Student: The target is a thioredoxin family protein from Lyngbya confervoides: MPVLVSFWAPWCGLCRIVEPMLQQFHATSAPALKLVKINADENLSLARLYQLKSIPALFLFVQGELVYRQDLLGDRHHIQASLAELVNCLGLVAR

The starting design is a 64-residue minibinder: MSIEDKILALRIFINSQMSFLNDIIKDGDDDDDDFIDMLIERLKMAIKFYKKLKKIDKEIKKRQ

Backbone model:
Amino acid sequence: MPVLVSFWAPWCGLCRIVEPMLQQFHATSAPALKLVKINADENLSLARLYQLKSIPALFLFVQGELVYRQDLLGDRHHIQASLAELVNCLGLVAR
Amino acid sequence: MSIEDKILALRIFINSQMSFLNDIIKDGDDDDDDFIDMLIERLKMAIKFYKKLKKIDKEIKKRQ
Repeated sequence: MPVLVSFWAPWCGLCRIVEPMLQQFHATSAPALKLVKINADENLSLARLYQLKSIPALFLFVQGELVYRQDLLGDRHHIQASLAELVNCLGLVAR
Repeated sequence: MSIEDKILALRIFINSQMSFLNDIIKDGDDDDDDFIDMLIERLKMAIKFYKKLKKIDKEIKKRQ
């Protein structure tokens, strides 16, 4: 039911650092969600629709509704903080 | 790819590379002055192109 969307691109060095963090998060903390990876360069219409500012970017959808987004992160530690926030969001939705 | 798409792509690229540069400087284990210089040069070129395309886009819309 929950869908976590990750926007990325081949040139994105920070995306490559984040990828193992995202896989670990999915496997251990949120195995029930669906993880979708979208190449932003090949999907500029979606990037425009959501007013994407930078990548990596994380969007959480629950029942088609955007309930969390983070696309203004400055480093890997902000990504870690975002994943911790997602755990809390998923805990609240599951209740 | 439209000029508006190119501007969007450059905006995303510039913001994302600035975040990456910040990450490397703060927490990178294998800092390399030459690599950092290359990233800065890429950013300078991307910003130049972004500003050029923004001027062209403004001129096109002025004639519409």

Where do they meet?

Tutor: The binder's first helix lies across the target's Leu44, Ala47 and Arg48, its Leu52–Pro56 loop, its Trp11–Ile17 stretch and its Asp71–Arg76 segment. The structures, and the effect of each mutation, come from prediction rather than measurement.

Student: What do Ser19→Lys and Asp23→Tyr do in that helix?

Tutor: Predicted binding is stronger. Ser19 only rests against the target's Gly74, whereas the longer lysine reaches its Leu14 and hydrogen-bonds to its Ser54 and Leu73 backbone. Tyr23 trades a salt bridge with the target's Arg76 for a hydrogen bond, and its ring adds nonpolar contact with the target's Ile17. Either gain may outweigh a lost hydrogen bond between binder Asp27 and target His77. This candidate becomes the current lead.

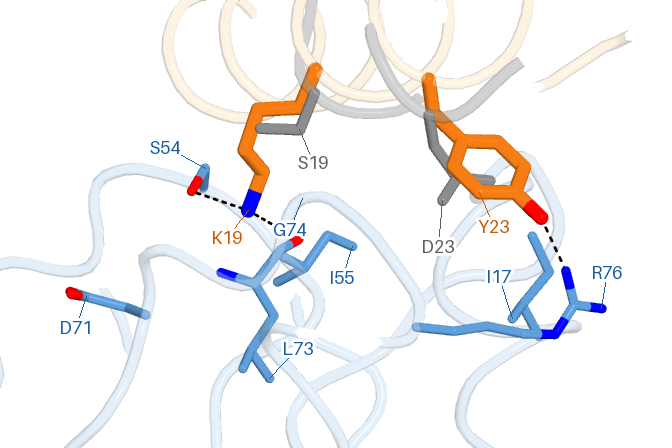
Ser19→Lys and Asp23→Tyr, with old side chains in gray, new ones in orange, and target residues including Ile17, Ser54, Leu73 and Arg76 in blue. Dashes in these pictures mark polar contacts in a single prediction; the text goes by what most predictions agree on, which may be fewer bonds.

Student: What about Gln17→Leu and Phe20→Met, in the same helix?

Tutor: The pair is predicted to impair binding greatly. Gln17 lies against the target's Trp11, a contact leucine fails to hold. Met20 still covers the target's Gly13 and Leu14, though a flexible chain may do so less well than a ring. Binder Tyr23 also loses its hydrogen bond to target Arg76.

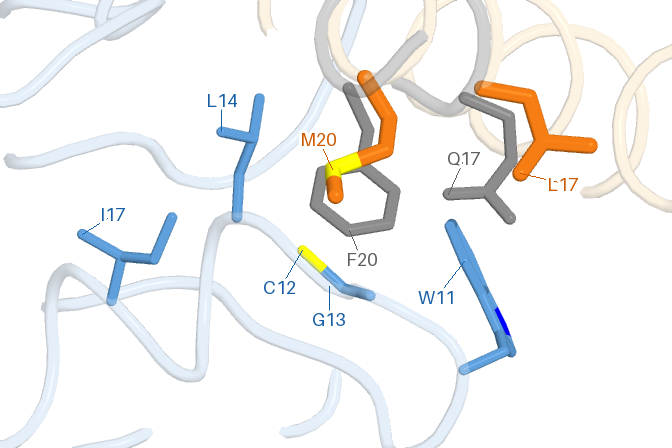
Gln17→Leu and Phe20→Met near the target's Trp11, Gly13 and Leu14.

Student: And Gln17→Tyr, Lys19→Ile and Tyr23→Val?

Tutor: This is a much poorer predicted binder, and its pose shifts. Tyr17 still meets the target's Trp11, but isoleucine cannot make lysine's hydrogen bonds and only grazes the surface. Val23 touches the target's Gly74 instead of its Leu14, Ile17 and Asp75. Both branched side chains may simply be too short.

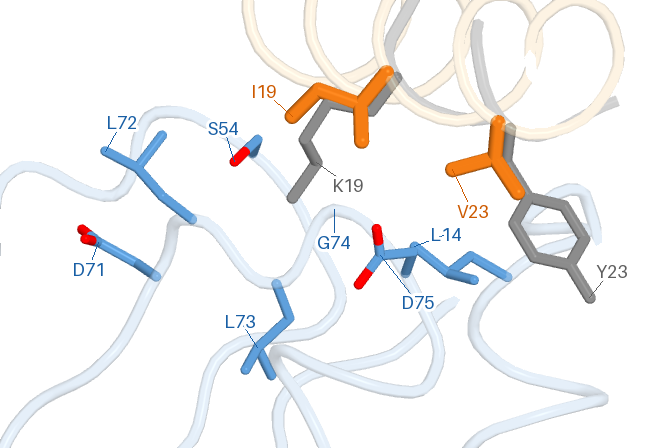
Lys19→Ile and Tyr23→Val beside the target's Leu14, Ser54, Gly74 and Asp75.

Student: How do Asp5→Glu, Leu8→Met and Ile12→Tyr fare, early in the helix?

Tutor: Predicted binding is far weaker, with no reliable placement of the binder. In the current lead, Asp5 forms a salt bridge with the target's Arg48, Leu8 sits against its Leu44, Ala47 and Arg48, and Ile12 nestles among its Leu52, Ser54 and Ile55. Larger side chains could crowd that fit, but no one mutation can be blamed.

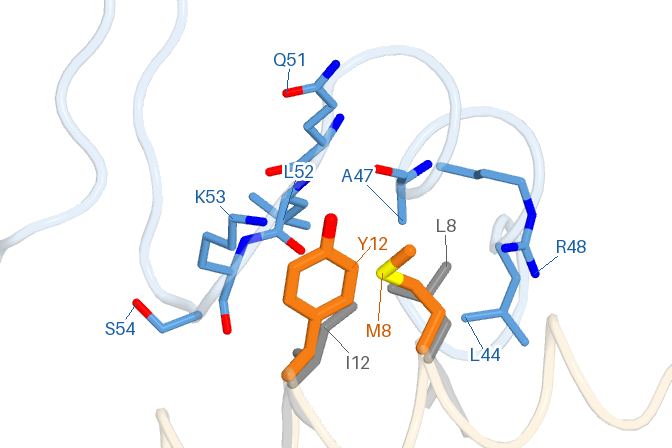
Leu8→Met and Ile12→Tyr, overlaid on the earlier pose, near the target's Leu44, Ala47, Arg48 and Leu52.

Student: What happens with Phe13→Tyr and Phe20→Leu?

Tutor: Predicted binding is essentially unchanged, so the current lead stays. Tyr13 keeps an aromatic ring against the target's Trp11, and Leu20 takes over the contact with its Gly13 and Leu14. Position 20 apparently can manage without a ring.

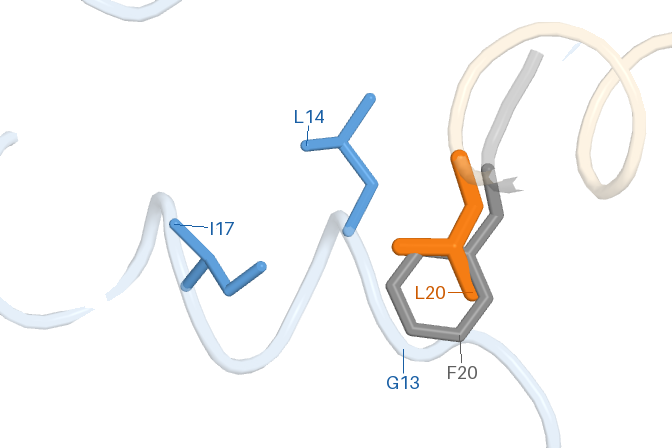
Phe20→Leu beside the target's Gly13, Leu14 and Ile17.

Student: And Phe20→Tyr with Ile24→Val and Asp27→Ile, further along the helix?

Tutor: They are predicted to improve binding, and all three carry forward into the current lead. Tyr20 covers the target's Gly13 and Leu14 as phenylalanine does. Neither residue at binder position 24 makes lasting contact, and Ile27 gives up only a faint touch on the target's Asp75. Removing a negative charge near that aspartate might help, but the contacts don't explain the gain.

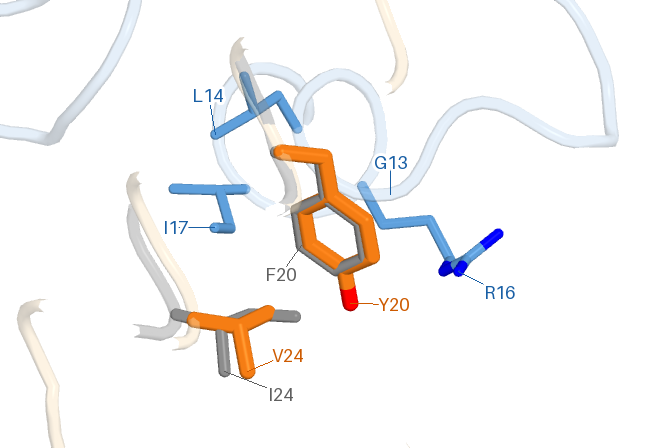
Phe20→Tyr and Ile24→Val, with the target's Gly13, Leu14, Arg16 and Ile17.

Student: What about Lys19→Ala, with Asp30→Tyr in the loop after the helix?

Tutor: That makes a poorer predicted binder. In the current lead, Lys19 lies on the target's Leu14 and hydrogen-bonds to its Ser54 and, now, its Asp71 backbone. Alanine loses those bonds and merely brushes the leucine. Binder position 30 has no stable contact either way, so losing the lysine is the likelier cause.

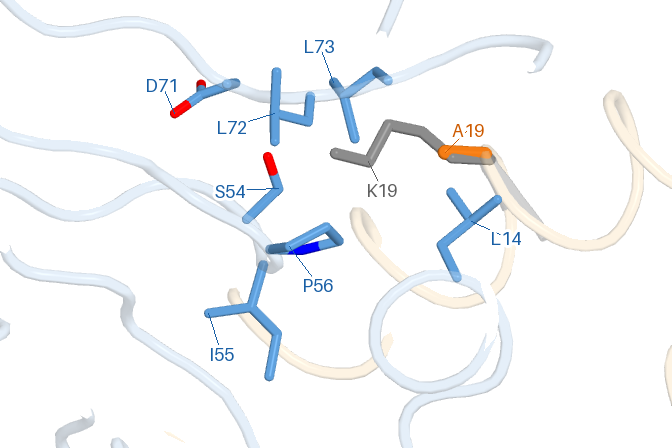
Lys19→Ala near the target's Leu14, Ser54 and Asp71.

Student: Suppose the mutations are Phe13→Arg, Tyr23→Phe and Asp30→Tyr?

Tutor: Predicted binding weakens. Arg13 still meets the target's Trp11, Phe23 keeps its Leu14, Ile17 and Asp75, and Tyr30 stays off the interface. Binder Lys19 switches its backbone partner from target Asp71 to Leu73, and joins binder Asn15 against target Ser54. Nothing there clearly accounts for the decline.

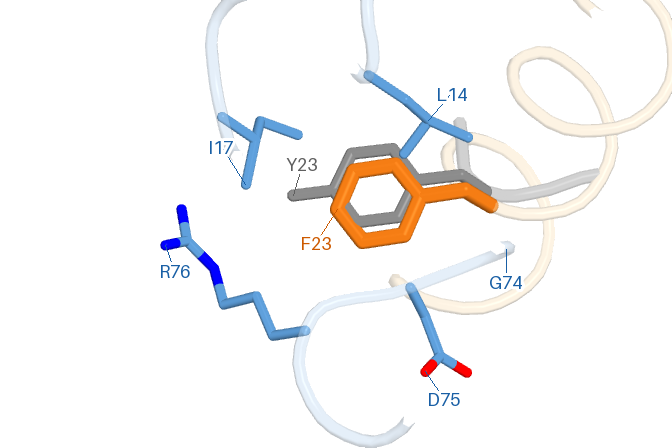
Tyr23→Phe against the target's Leu14, Ile17 and Asp75.

Student: And just Phe13→Arg and Tyr23→Phe?

Tutor: These too are predicted to impair binding, so the loop mutation isn't needed for a decline. Both residues keep their partners, and binder Asn15 and Lys19 gain contacts. However, binder Leu8, Ile12 and Gln17 lose touch with the target's Ala47, Ile55 and Trp11, respectively, suggesting a looser fit.

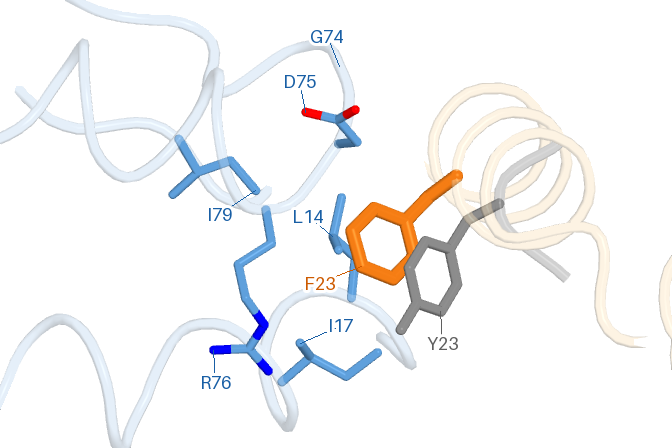
Tyr23→Phe among the target's Leu14, Ile17, Asp75 and Arg76.

Student: What do Lys6→Arg in the first helix and Lys62→Ala in the second do?

Tutor: They leave predicted binding about the same and are not kept. Neither position has a lasting hold on the target before or after, which fits the lack of change.

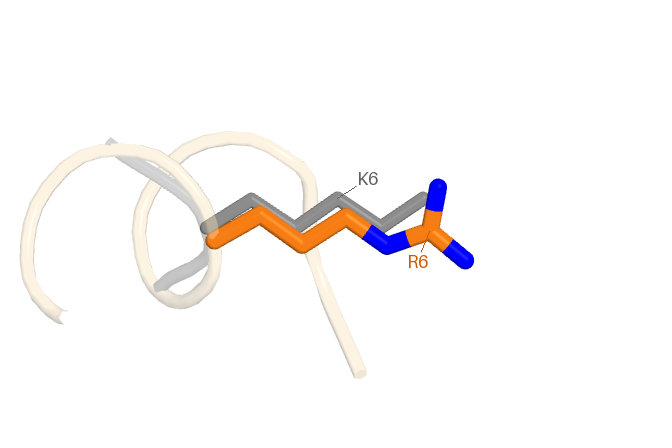
Lys6→Arg, with no target residue near enough to show.

Student: How about Phe13→Arg with Met45→Ala and Ile47→Lys in the second helix?

Tutor: The candidate is a poorer predicted binder. Binder positions 45 and 47 stay off the interface, though removing their hydrophobic side chains could unsettle the fold. Arg13 remains on the target's Trp11, but a flexible, charged chain may suit that flat indole less well than a phenyl ring.

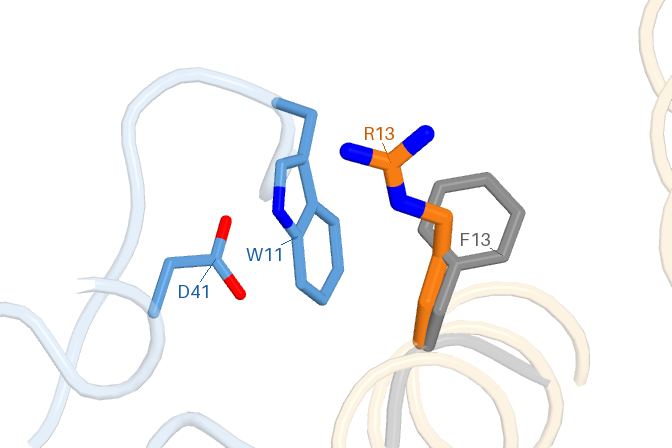
Phe13→Arg near the target's Trp11 and Asp41.

Student: And Phe13→Arg with Asp30→Tyr?

Tutor: Predicted binding is again weaker, although Arg13 keeps the target's Trp11 and adds a salt bridge to its Asp41. Tyr30 still makes no stable contact. An exposed salt bridge may give little, because both charges are already well served by water. Arg13 recurs in poorer candidates, but never appears alone.

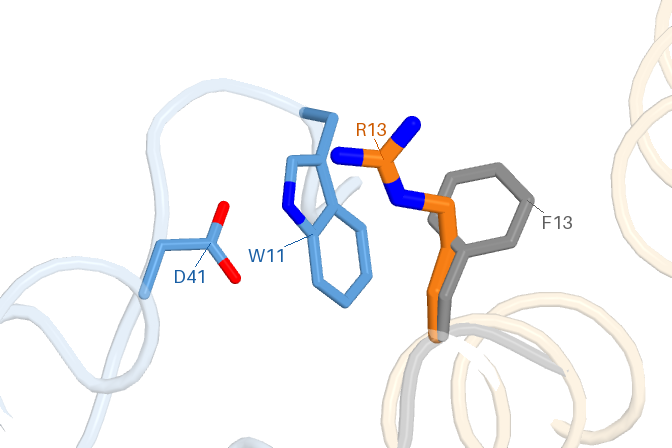
Phe13→Arg with the target's Trp11 and Asp41 alongside.

Student: What about Tyr23→Phe with Asp30→Tyr?

Tutor: The combination is predicted to impair binding. Phe23 keeps the target's Leu14, Ile17 and Asp75, and binder Lys19 even adds a hydrogen bond to the target's Leu73 backbone. The hydroxyl of Tyr23 has no steady hydrogen bond to the target in the current lead, so the contacts leave this unexplained.

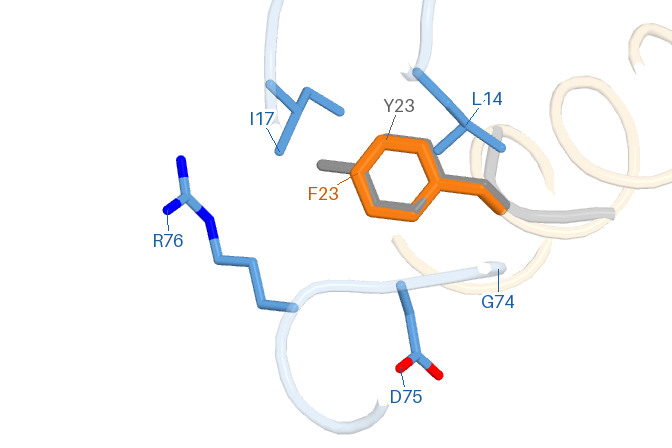
Tyr23→Phe next to the target's Leu14, Ile17, Gly74 and Asp75.

Student: How do Asp5→Glu, Phe13→Leu and Tyr20→Phe fare?

Tutor: Predicted binding is much weaker, and the binder finds no dependable pose. Phe20 is accommodated in earlier leads, so suspicion falls more on lengthening the acid that pairs with the target's Arg48, or on removing the ring beside its Trp11.

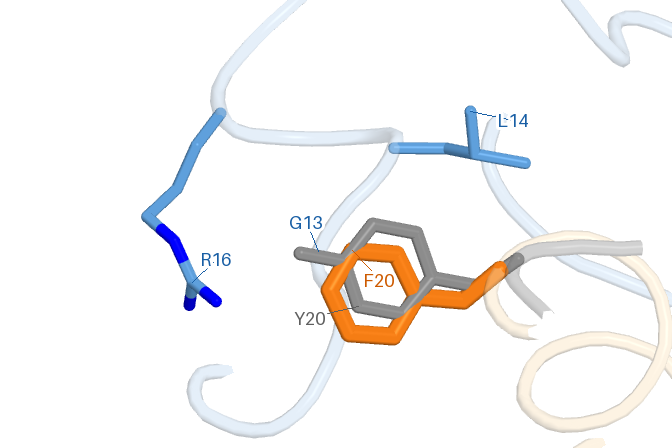
Tyr20→Phe, overlaid on the earlier pose, near the target's Gly13, Leu14 and Arg16.

Student: And Phe13→His, Ser16→Glu and Lys19→Phe?

Tutor: They give a far poorer predicted binder, whose placement is uncertain. Ser16 fits between the target's Trp11 and Ile55 and hydrogen-bonds to the latter's backbone, where a larger, charged glutamate may lack room. Phe19 cannot supply lysine's hydrogen bonds, and His13 offers that tryptophan a more polar ring. Any of these could contribute.

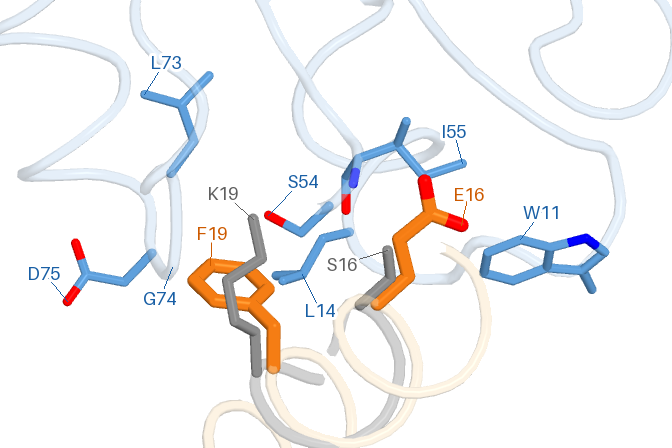
Ser16→Glu and Lys19→Phe, overlaid on the earlier pose, near the target's Trp11, Leu14, Ser54 and Ile55.

Student: What about Ile12→Gln and Gln17→Leu?

Tutor: These are predicted to impair binding severely, leaving no trustworthy pose. Gln12 would bring a polar amide up to the target's hydrophobic Leu52 and Ile55, while Leu17 replaces a partner of its Trp11, as in an earlier, much poorer candidate. Their effects can't be separated.

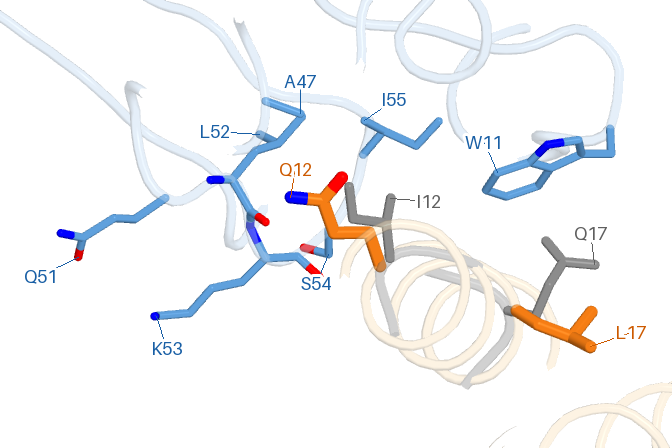
Ile12→Gln and Gln17→Leu, overlaid on the earlier pose, near the target's Trp11, Leu52, Ser54 and Ile55.

Student: Which design comes out best overall?

Tutor: The one carrying Ser19→Lys, Phe20→Tyr, Asp23→Tyr, Ile24→Val and Asp27→Ile. Its predicted binding is far stronger than the starting design's, and its interface is modelled with confidence.

Its sequence is: MSIEDKILALRIFINSQMKYLNYVIKIGDDDDDDFIDMLIERLKMAIKFYKKLKKIDKEIKKRQ

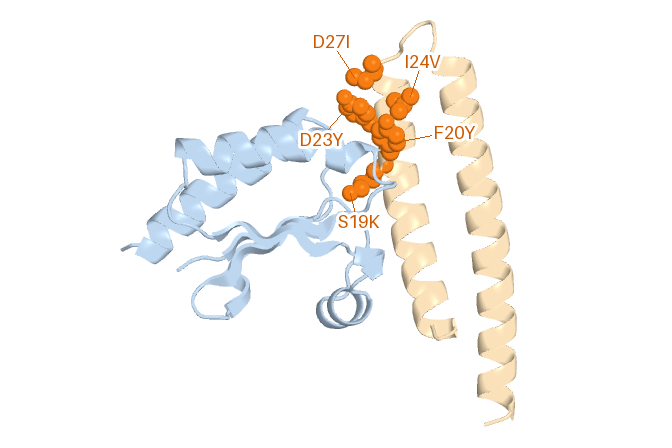
The final complex, with the target pale blue, the binder pale orange and side chains that differ from the start as orange spheres.

Student: So what does this target want from a binder?

Tutor: The predictions favor one helix spanning the site. Early in it, they favor Asp5 paired with the target's Arg48, and the aliphatic Leu8 and Ile12 against its Leu44 and its Leu52–Ile55 loop. Around the target's Trp11, they favor phenylalanine or tyrosine at binder position 13, a small hydrogen-bonding Ser16, and Gln17.

Further along, they favor a long hydrogen-bond donor, Lys19, reaching the target's Ser54 and nearby backbone. Tyr20 covers the target's Gly13 and Leu14, where phenylalanine and leucine also seem tolerated, and Tyr23 spans its Leu14, Ile17 and Asp75. Binder Asn15 and Lys26 add polar links to the target's Lys53 backbone and Asp75.

They disfavor candidates with bulkier or polar residues at binder position 12, arginine at 13, glutamate at 5 or 16, leucine at 17, or replacements for Lys19 or Tyr23. Since every candidate combines mutations, each of these preferences is an inference.